# Designing a nanobody against an OmpA-like domain

The target is an OmpA-like domain-containing protein from Betaproteobacteria: MALAIQFEPNSSRVRPVSGPVLGTLVAAMQSPELKTSRFIIEGHADGRGAADRNLRLSQERADEVRLYLVALGVHPSRLRAVGKGASEPVRPGDPAAAENRRVRVVTVE

The starting nanobody, numbered sequentially along its chain, is: QVQLQESGGGLVQAGGSLRLSCAASGNLSGIRAMGWYRQAPGKEREFVASIMSSGLTFYADSVKGRFTISRDNAKNTVYLQMNSLKPEDTAVYYCAVILPRSPGSPEIVIYWGQGTQVTVSS

The predicted pose of the binder on its target:
Amino acid sequence: MALAIQFEPNSSRVRPVSGPVLGTLVAAMQSPELKTSRFIIEGHADGRGAADRNLRLSQERADEVRLYLVALGVHPSRLRAVGKGASEPVRPGDPAAAENRRVRVVTVE
Amino acid sequence: QVQLQESGGGLVQAGGSLRLSCAASGNLSGIRAMGWYRQAPGKEREFVASIMSSGLTFYADSVKGRFTISRDNAKNTVYLQMNSLKPEDTAVYYCAVILPRSPGSPEIVIYWGQGTQVTVSS
């Protein structure tokens, strides 16, 4: 599921406006339905720049979101952060689109 | 290696206030977050509040508007101001520090204090 977590170009910083999204996600992860589940936090970059840089940036975004979830009380063993670079765009016809700069959460049962 | 020293716990009447302190020492390079958790008898340890290195703060819904987390970067000390205390706030309060396993590592480690008892009486 894609999160409404906003990133500036070339940035892995989570903006304060994303706090409510992270809180809602933590509440779901701590719910009886999901409290035994683990998650992959996927970072994604837009298609600007070199592929190796996009992979690094997307990994940093995933790591930053994971850090915030841990700081909000999710045990780190439940979370794995993975960067996807620009390899999975939401808008393939517009690789520079801001929507491609995103984090996706995958439940692992 | 990180050492955490909590202080400020005690017995207080409902409606009262306490201020918890947690001083961190040792290898503090790259601290990403500091925070507070609590554990009541027979319950799992639960999140209370955290402050990121960026200054962003987060609170559990049960303490919003009553508790305030703050940090003194020069002293590497985090504080929890607890106002309007309720009997359900009774717990052992633990300080936590989150930092990378090594400089530049994406892996993170959480260090815990030994805890300080907070008891809120009716």
């Amino acid at each position: 599921m894609a999160l409404a977590i906003q990133f500036e170009p070339n940035s892995s910083r989570v903006r304060p406006v994303s706090g409510p999204v992270l809180g809602t996600l933590v509440a779901a992860m701590q719910s009886p339905e999901l409290k035994t589940s683990r998650f992959i936090i996927e970072g994604h970059a837009d298609g600007r720049g070199a592929a190796d840089r996009n992979l690094r940036l997307s990994q940093e975004r995933a790591d930053e979101v994971r850090l915030y979830l841990v700081a909000l009380g999710v045990h780190p063993s439940r979370l794995r952060a993975v960067g996807k670079g620009a390899s999975e765009p939401v808008r393939p016809g517009d690789p520079a689109a801001a929507e491609n700069r995103r984090v996706r959460v995958v439940t692992v049962e | 290696q990180v050492q955490l020293q909590e202080s400020g716990g005690g017995l207080v009447q409902a409606g009262g206030s306490l201020r918890l302190s947690c001083a961190a020492s040792g290898n503090l390079s790259g601290i990403r977050a500091m925070g507070w958790y609590r554990q009541a008898p027979g319950k799992e340890r639960e999140f209370v509040a955290s402050i990121m290195s960026s200054g962003l703060t987060f609170y559990a819904d049960s303490v919003k508007g009553r508790f305030t987390i703050s940090r003194d970067n020069a002293k590497n000390t985090v504080y929890l101001q607890m106002n309007s205390l309720k009997p359900e706030d009774t717990a052992v309060y633990y300080c936590a520090v989150i930092l990378p396993r090594s400089p530049g590592s994406p892996e993170i480690v959480i260090y815990w204090g030994q805890g300080t008892q907070v008891t809120v009486s009716s």

Every structure and binding outcome here comes from computation rather than measurement.

## The CDR1 and CDR2 loops

Does mutating the binder's alanine 33 to arginine send predicted binding up, down or nowhere? Sharply down. Ala33, in CDR1, only grazes target Ala71, and with arginine the variant has no reliable docked position. A long, charged side chain probably does not fit here.

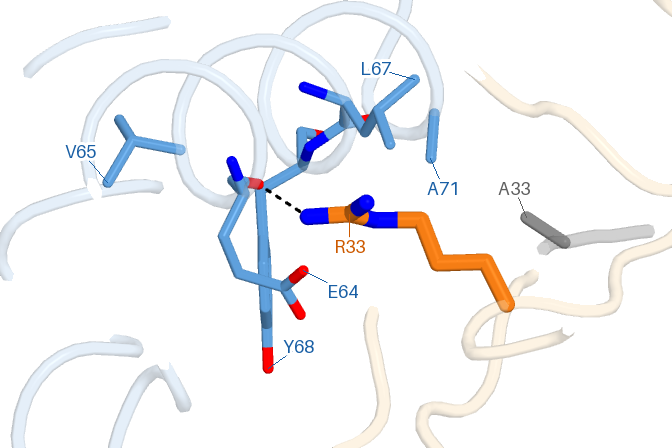
Alanine 33 to arginine, with the old side chain gray, the new one orange and target residues, including Leu67, Tyr68 and Ala71, blue. Only one of the repeated predictions is pictured each time, with dashes for its possible hydrogen bonds; a bond that most other predictions lack is treated as absent in the text.

Does leucine 56 to glycine improve affinity? No, predicted affinity drops steeply. Leu56, in CDR2, rests against target Pro16 and Tyr68, whereas glycine yields no convincing complex. Losing the side chain may both remove support and loosen the loop.

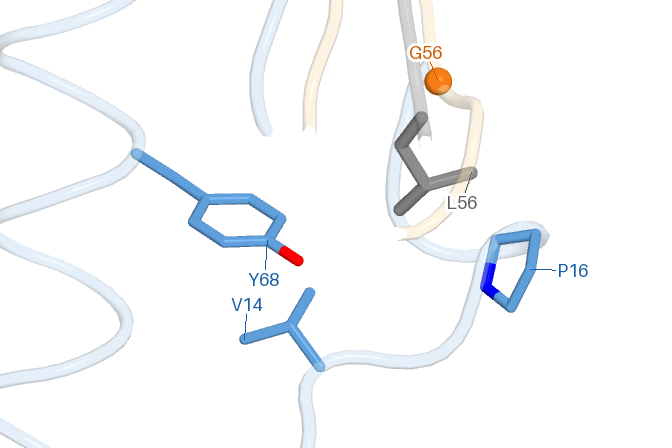
Leucine 56 to glycine, beside target Val14, Pro16 and Tyr68.

## CDR3 near target Asp63 and Arg66

Would glutamate 107 to aspartate tighten or loosen the grip? Tighten it, the prediction says. Glu107 has no steady partner, but Asp107 forms a salt bridge with target Arg66, and binder Pro106 now meets target Asp63. The shorter side chain may help seat the loop. This variant becomes the reference, the design that subsequent mutations start from and are compared with.

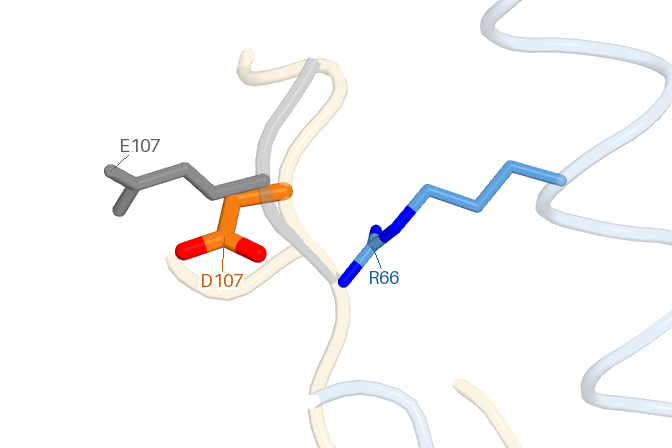
Glutamate 107 to aspartate, beside target Arg66.

Is the binder improved by aspartate 107 to glycine? It appears not; modelled binding worsens greatly. The bridge to target Arg66 disappears, though glycine's added backbone freedom could matter more than the missing charge.

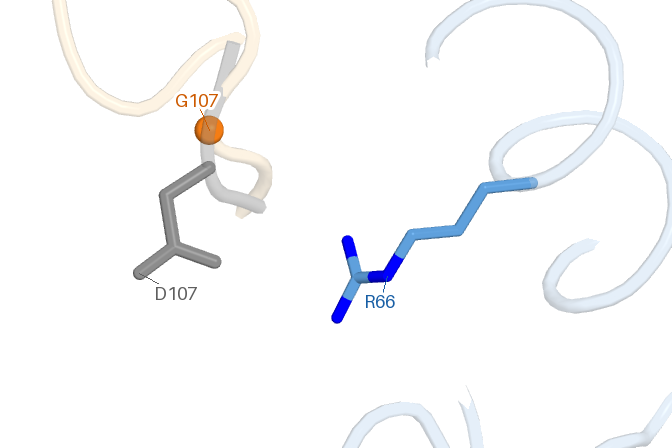
Aspartate 107 to glycine, beside target Arg66.

Is it true that combining serine 54 to glycine, proline 106 to leucine and isoleucine 108 to valine weakens binding? Yes, it is predicted to. Position 54 loses its faint touch on target Tyr68, while Leu106 keeps proline's contact with target Asp63. Ile108 lies against target Leu67 and Val70, but the smaller valine merely brushes Arg66 and Leu67. Thinner hydrophobic packing is a plausible cause, although no mutation is isolated.

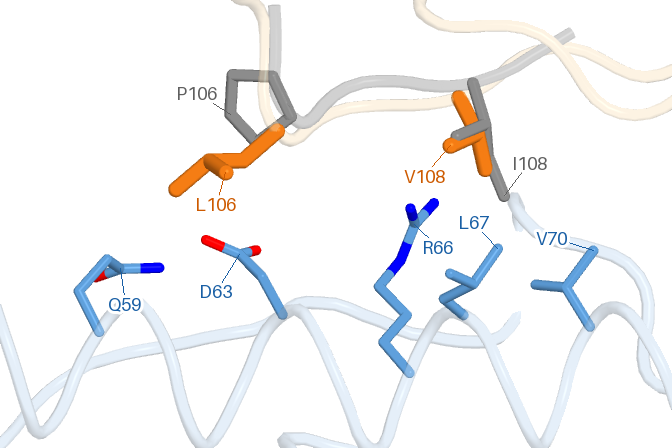
Isoleucine 108 to valine and proline 106 to leucine, near target Asp63, Arg66, Leu67 and Val70.

## The helix face around target Ala71

What happens to target engagement with arginine 32 to glutamate, alanine 33 to lysine and leucine 56 to isoleucine? Much weaker engagement is expected. The original residues touch target Leu67, Ala71, and Pro16 with Tyr68, respectively, and the variant cannot be placed with confidence. Lys33 echoes the earlier arginine, but the other mutations may share the blame.

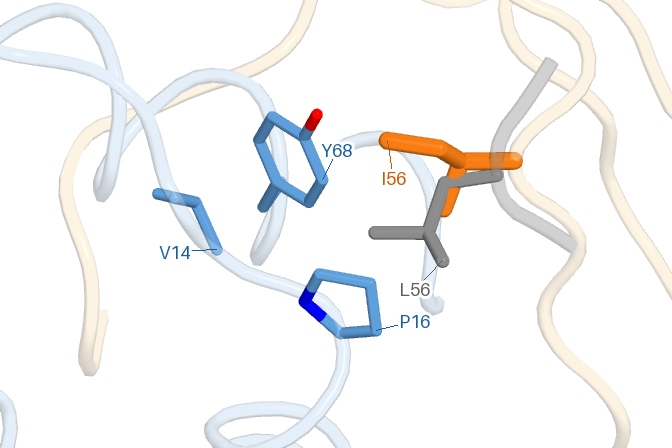
Leucine 56 to isoleucine, laid onto the earlier design's pose near target Val14, Pro16 and Tyr68.

Up, down or flat: where does isoleucine 98 to asparagine take binding? Far down, by prediction. Ile98, in CDR3, covers target Val70 and Ala71, and no dependable complex emerges with asparagine. A polar amide is probably costly to bury against these nonpolar side chains.

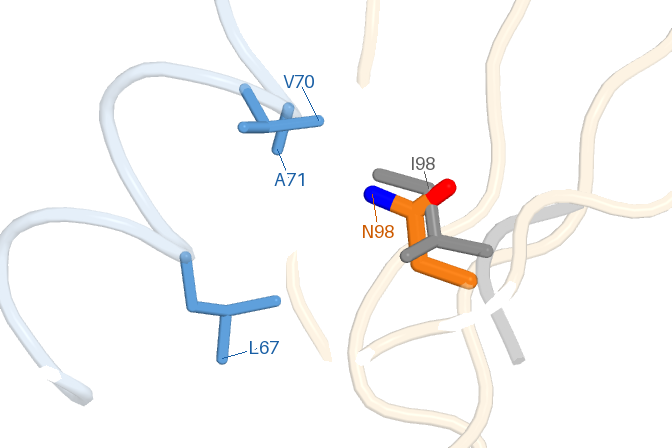
Isoleucine 98 to asparagine, beside target Leu67, Val70 and Ala71.

Does affinity improve with methionine 52 to valine, phenylalanine 58 to isoleucine and proline 106 to asparagine? No, computed affinity falls heavily. In the reference, Met52 spans target Leu67, Tyr68 and Ala71, Phe58 meets target Tyr68 and Leu72, and Pro106 meets target Asp63. The shorter, branched replacements at 52 and 58 may not reach the helix, but the docking is too uncertain to tell.

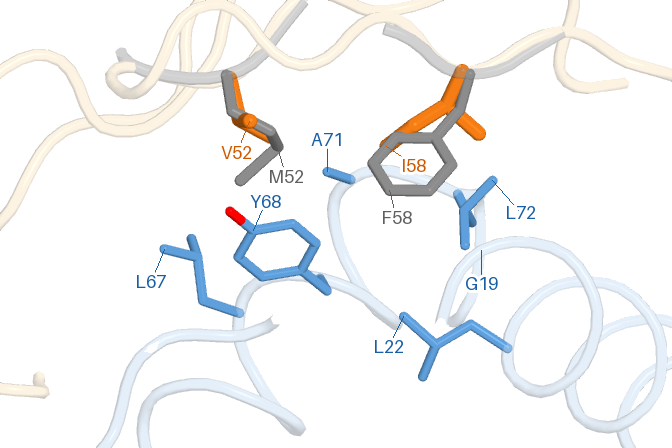
Phenylalanine 58 to isoleucine and methionine 52 to valine, laid onto the earlier design's pose near target Leu67, Tyr68, Ala71 and Leu72.

Would leucine 56 to glutamate tighten or loosen the hold? Likely neither, in the model. Packing against target Pro16 and Tyr68 gives way to a hydrogen bond with Tyr68, apparently an even trade. The reference keeps leucine.

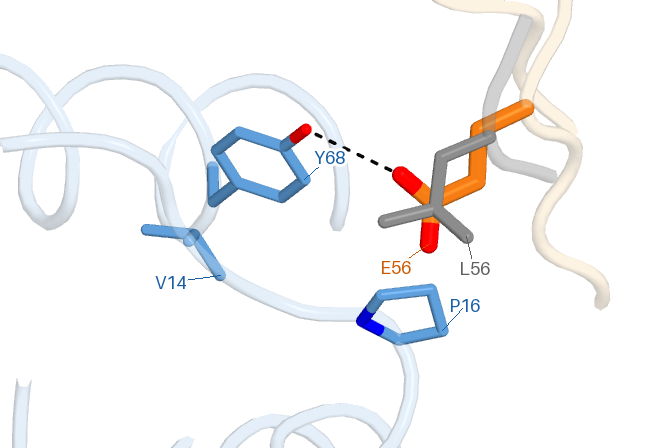
Leucine 56 to glutamate, beside target Val14, Pro16 and Tyr68.

Does serine 50 to alanine make a better binder? The prediction suggests so. Ser50, in CDR2, hydrogen-bonds to the backbone of target Ala71, a residue that alanine only skims. Elsewhere, binder Phe47 gains contact with target Ala71 and binder Ile98 with target Leu67, while binder Tyr37 leaves target Gly73. Closer nonpolar packing may outweigh the lost bond. Ala50 joins the reference.

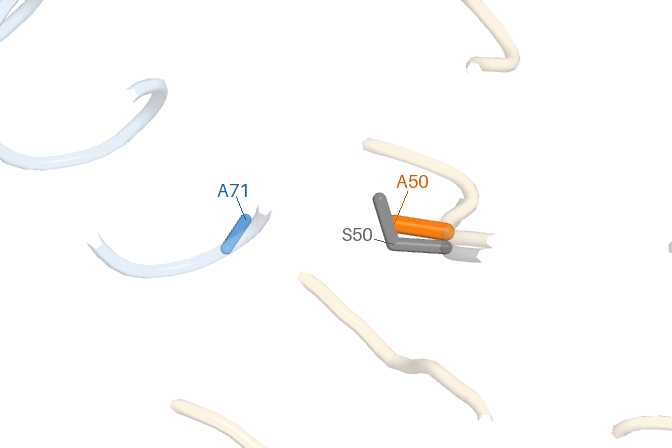
Serine 50 to alanine, beside target Ala71.

Is it true that the arginine 32 to lysine variant binds more poorly than the reference? No, predicted binding is comparable. Both side chains lean on target Leu67, presumably through their long hydrocarbon stems. Arg32 stays.

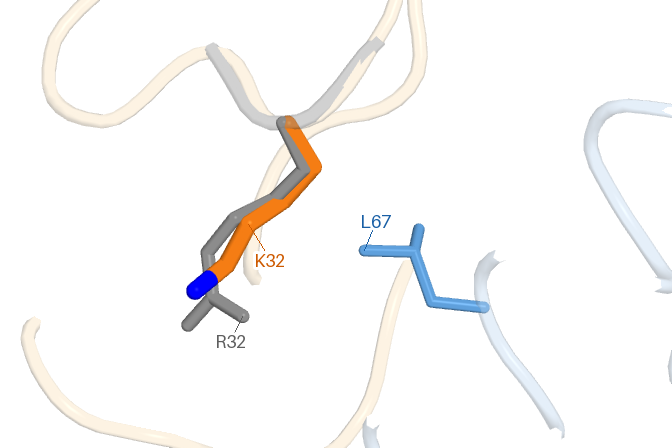
Arginine 32 to lysine, beside target Leu67.

## CDR2 around target Tyr68, and the CDR3 edge

What follows for engagement from leucine 56 to aspartate, phenylalanine 58 to leucine and proline 106 to serine? Stronger engagement is predicted. Asp56 exchanges leucine's packing for a salt bridge with target Arg13 and a hydrogen bond to Tyr68. Leu58 holds on to target Tyr68 and Leu72 but gives up Gly19 and Leu22. Ser106 still sits against target Asp63 and adds a hydrogen bond to it. The bridge from binder Asp107 to target Arg66, which has lapsed in the reference, returns. The new polar pairings plausibly help, though no single mutation can be credited. All three enter the reference.

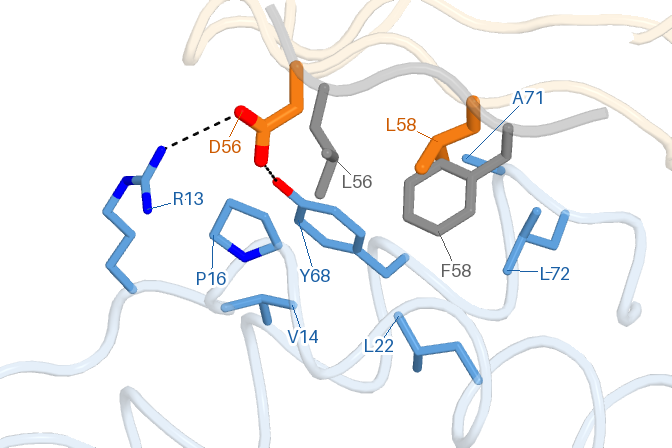
Phenylalanine 58 to leucine and leucine 56 to aspartate, near target Arg13, Pro16, Tyr68 and Leu72.

Does binding go up, go down or stay flat with methionine 52 to leucine, aspartate 56 to arginine and isoleucine 108 to leucine? Computed binding goes far down. Arg56 hydrogen-bonds to target Tyr68 and the Val14 backbone, but puts a positive charge beside Arg13. Leu52 loses target Ala71, while Leu108 adds contact with target Arg66. Binder Ser54 loses its hydrogen bond to target Tyr68, and binder Ser106 trades target Asp63 for a backbone hydrogen bond with Arg66. Replacing a salt bridge with repulsion probably contributes.

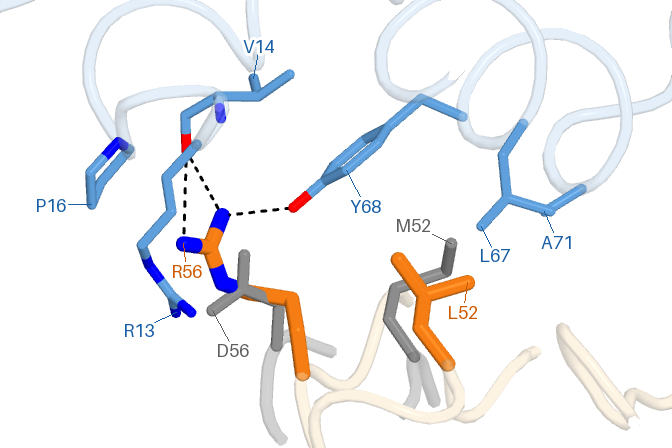
Aspartate 56 to arginine and methionine 52 to leucine, near target Arg13, Val14, Tyr68 and Ala71.

Can methionine 52 to isoleucine, leucine 58 to tryptophan and serine 106 to histidine raise affinity? No, a large drop is predicted. Trp58 adds contact with target Gly19 and Leu22, and His106 preserves the bond to target Asp63. Ile52, however, loses target Leu67 and Ala71, and binder Ser54 again lets go of target Tyr68. Position 52 is a suspect, though tryptophan's bulk could also interfere.

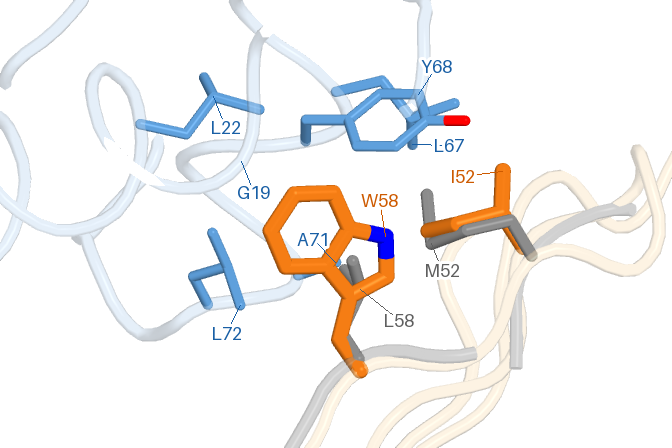
Leucine 58 to tryptophan and methionine 52 to isoleucine, near target Gly19, Leu22, Leu67, Tyr68 and Ala71.

Would methionine 52 to leucine alone tighten or loosen the grip? Loosen it, according to the model. Leucine keeps target Leu67 and Tyr68 but misses Ala71, and the bond from binder Ser54 to target Tyr68 goes too. Methionine's longer, unbranched chain seems to follow this helix better.

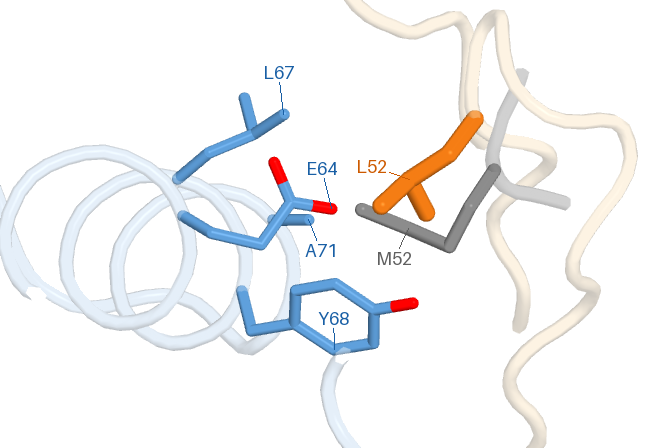
Methionine 52 to leucine, beside target Leu67, Tyr68 and Ala71.

Is the binder improved by aspartate 107 to serine? It appears not; predicted binding hardly changes. The bridge to target Arg66 is lost, as is the contact of binder Ile108 with target Leu67. Binder Arg32 gains a salt bridge to target Glu64, which may compensate. The Arg66 bridge thus looks dispensable in this setting, although the reference retains Asp107.

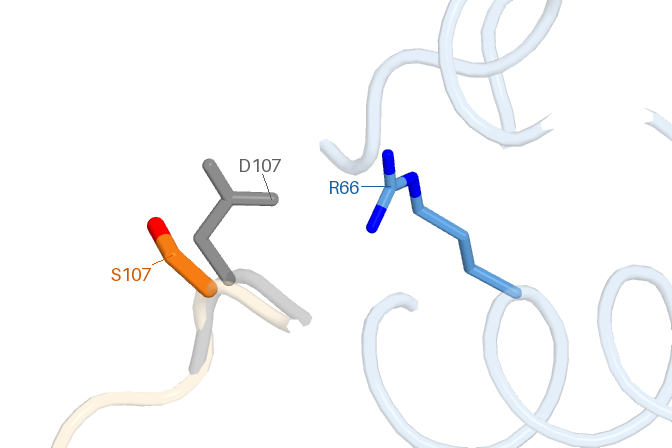
Aspartate 107 to serine, beside target Arg66.

Is it true that alanine 50 to tryptophan, methionine 52 to isoleucine and aspartate 56 to glutamate together weaken binding? Yes, greatly, in the prediction. In the reference, Ala50 grazes target Ala71, Met52 covers the helix and Asp56 pairs with target Arg13 and Tyr68. The variant has no trustworthy bound arrangement, so its contacts cannot explain the result. Crowding by tryptophan and the loss of methionine are reasonable guesses.

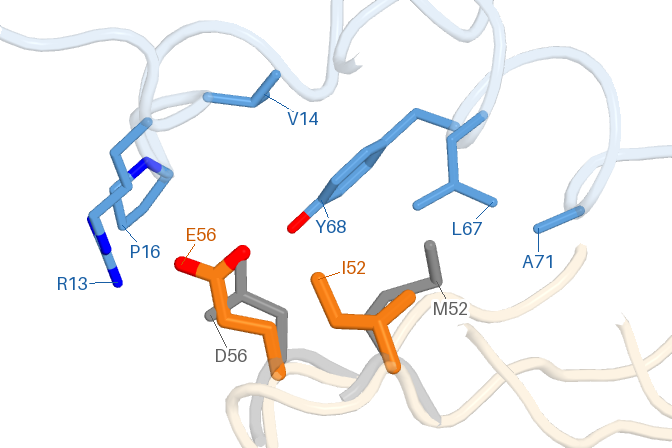
Methionine 52 to isoleucine and aspartate 56 to glutamate, laid onto the earlier design's pose near target Arg13, Leu67, Tyr68 and Ala71.

## The whole interface

The best design combines serine 50 to alanine, leucine 56 to aspartate, phenylalanine 58 to leucine, proline 106 to serine and glutamate 107 to aspartate. Its interface is confidently modelled, and it is predicted to bind far better than the starting nanobody.

Its sequence is: QVQLQESGGGLVQAGGSLRLSCAASGNLSGIRAMGWYRQAPGKEREFVAAIMSSGDTLYADSVKGRFTISRDNAKNTVYLQMNSLKPEDTAVYYCAVILPRSPGSSDIVIYWGQGTQVTVSS

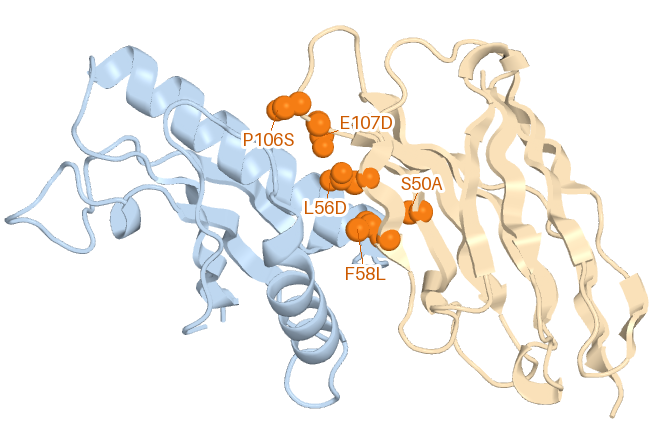
The final complex, with the target pale blue, the binder pale orange and side chains that differ from the start as orange spheres.

The predictions favor a hydrophobic cover over the target helix from Leu67 to Leu72. The binder supplies it through Met52 and Ile98, each supported by a single-mutation variant, along with Phe47, Leu58, Ile108 and Ile110. Alanine suits binder positions 33 and 50 beside target Ala71, and either arginine or lysine serves at 32.

Around that core, they favor matched polar partners: binder Asp56 for target Arg13 and Tyr68, binder Ser54 for target Tyr68, and binder Ser106 for target Asp63. At binder position 107, near target Arg66, aspartate is preferred to glutamate, and serine does about as well in the final setting.

On the binder, they disfavor glycine at 56 or 107, a long positive side chain at 33, asparagine at 98 and branched replacements for Met52. Arginine at 56 and tryptophan at 50 also look worth avoiding, though that evidence comes only from combined mutations.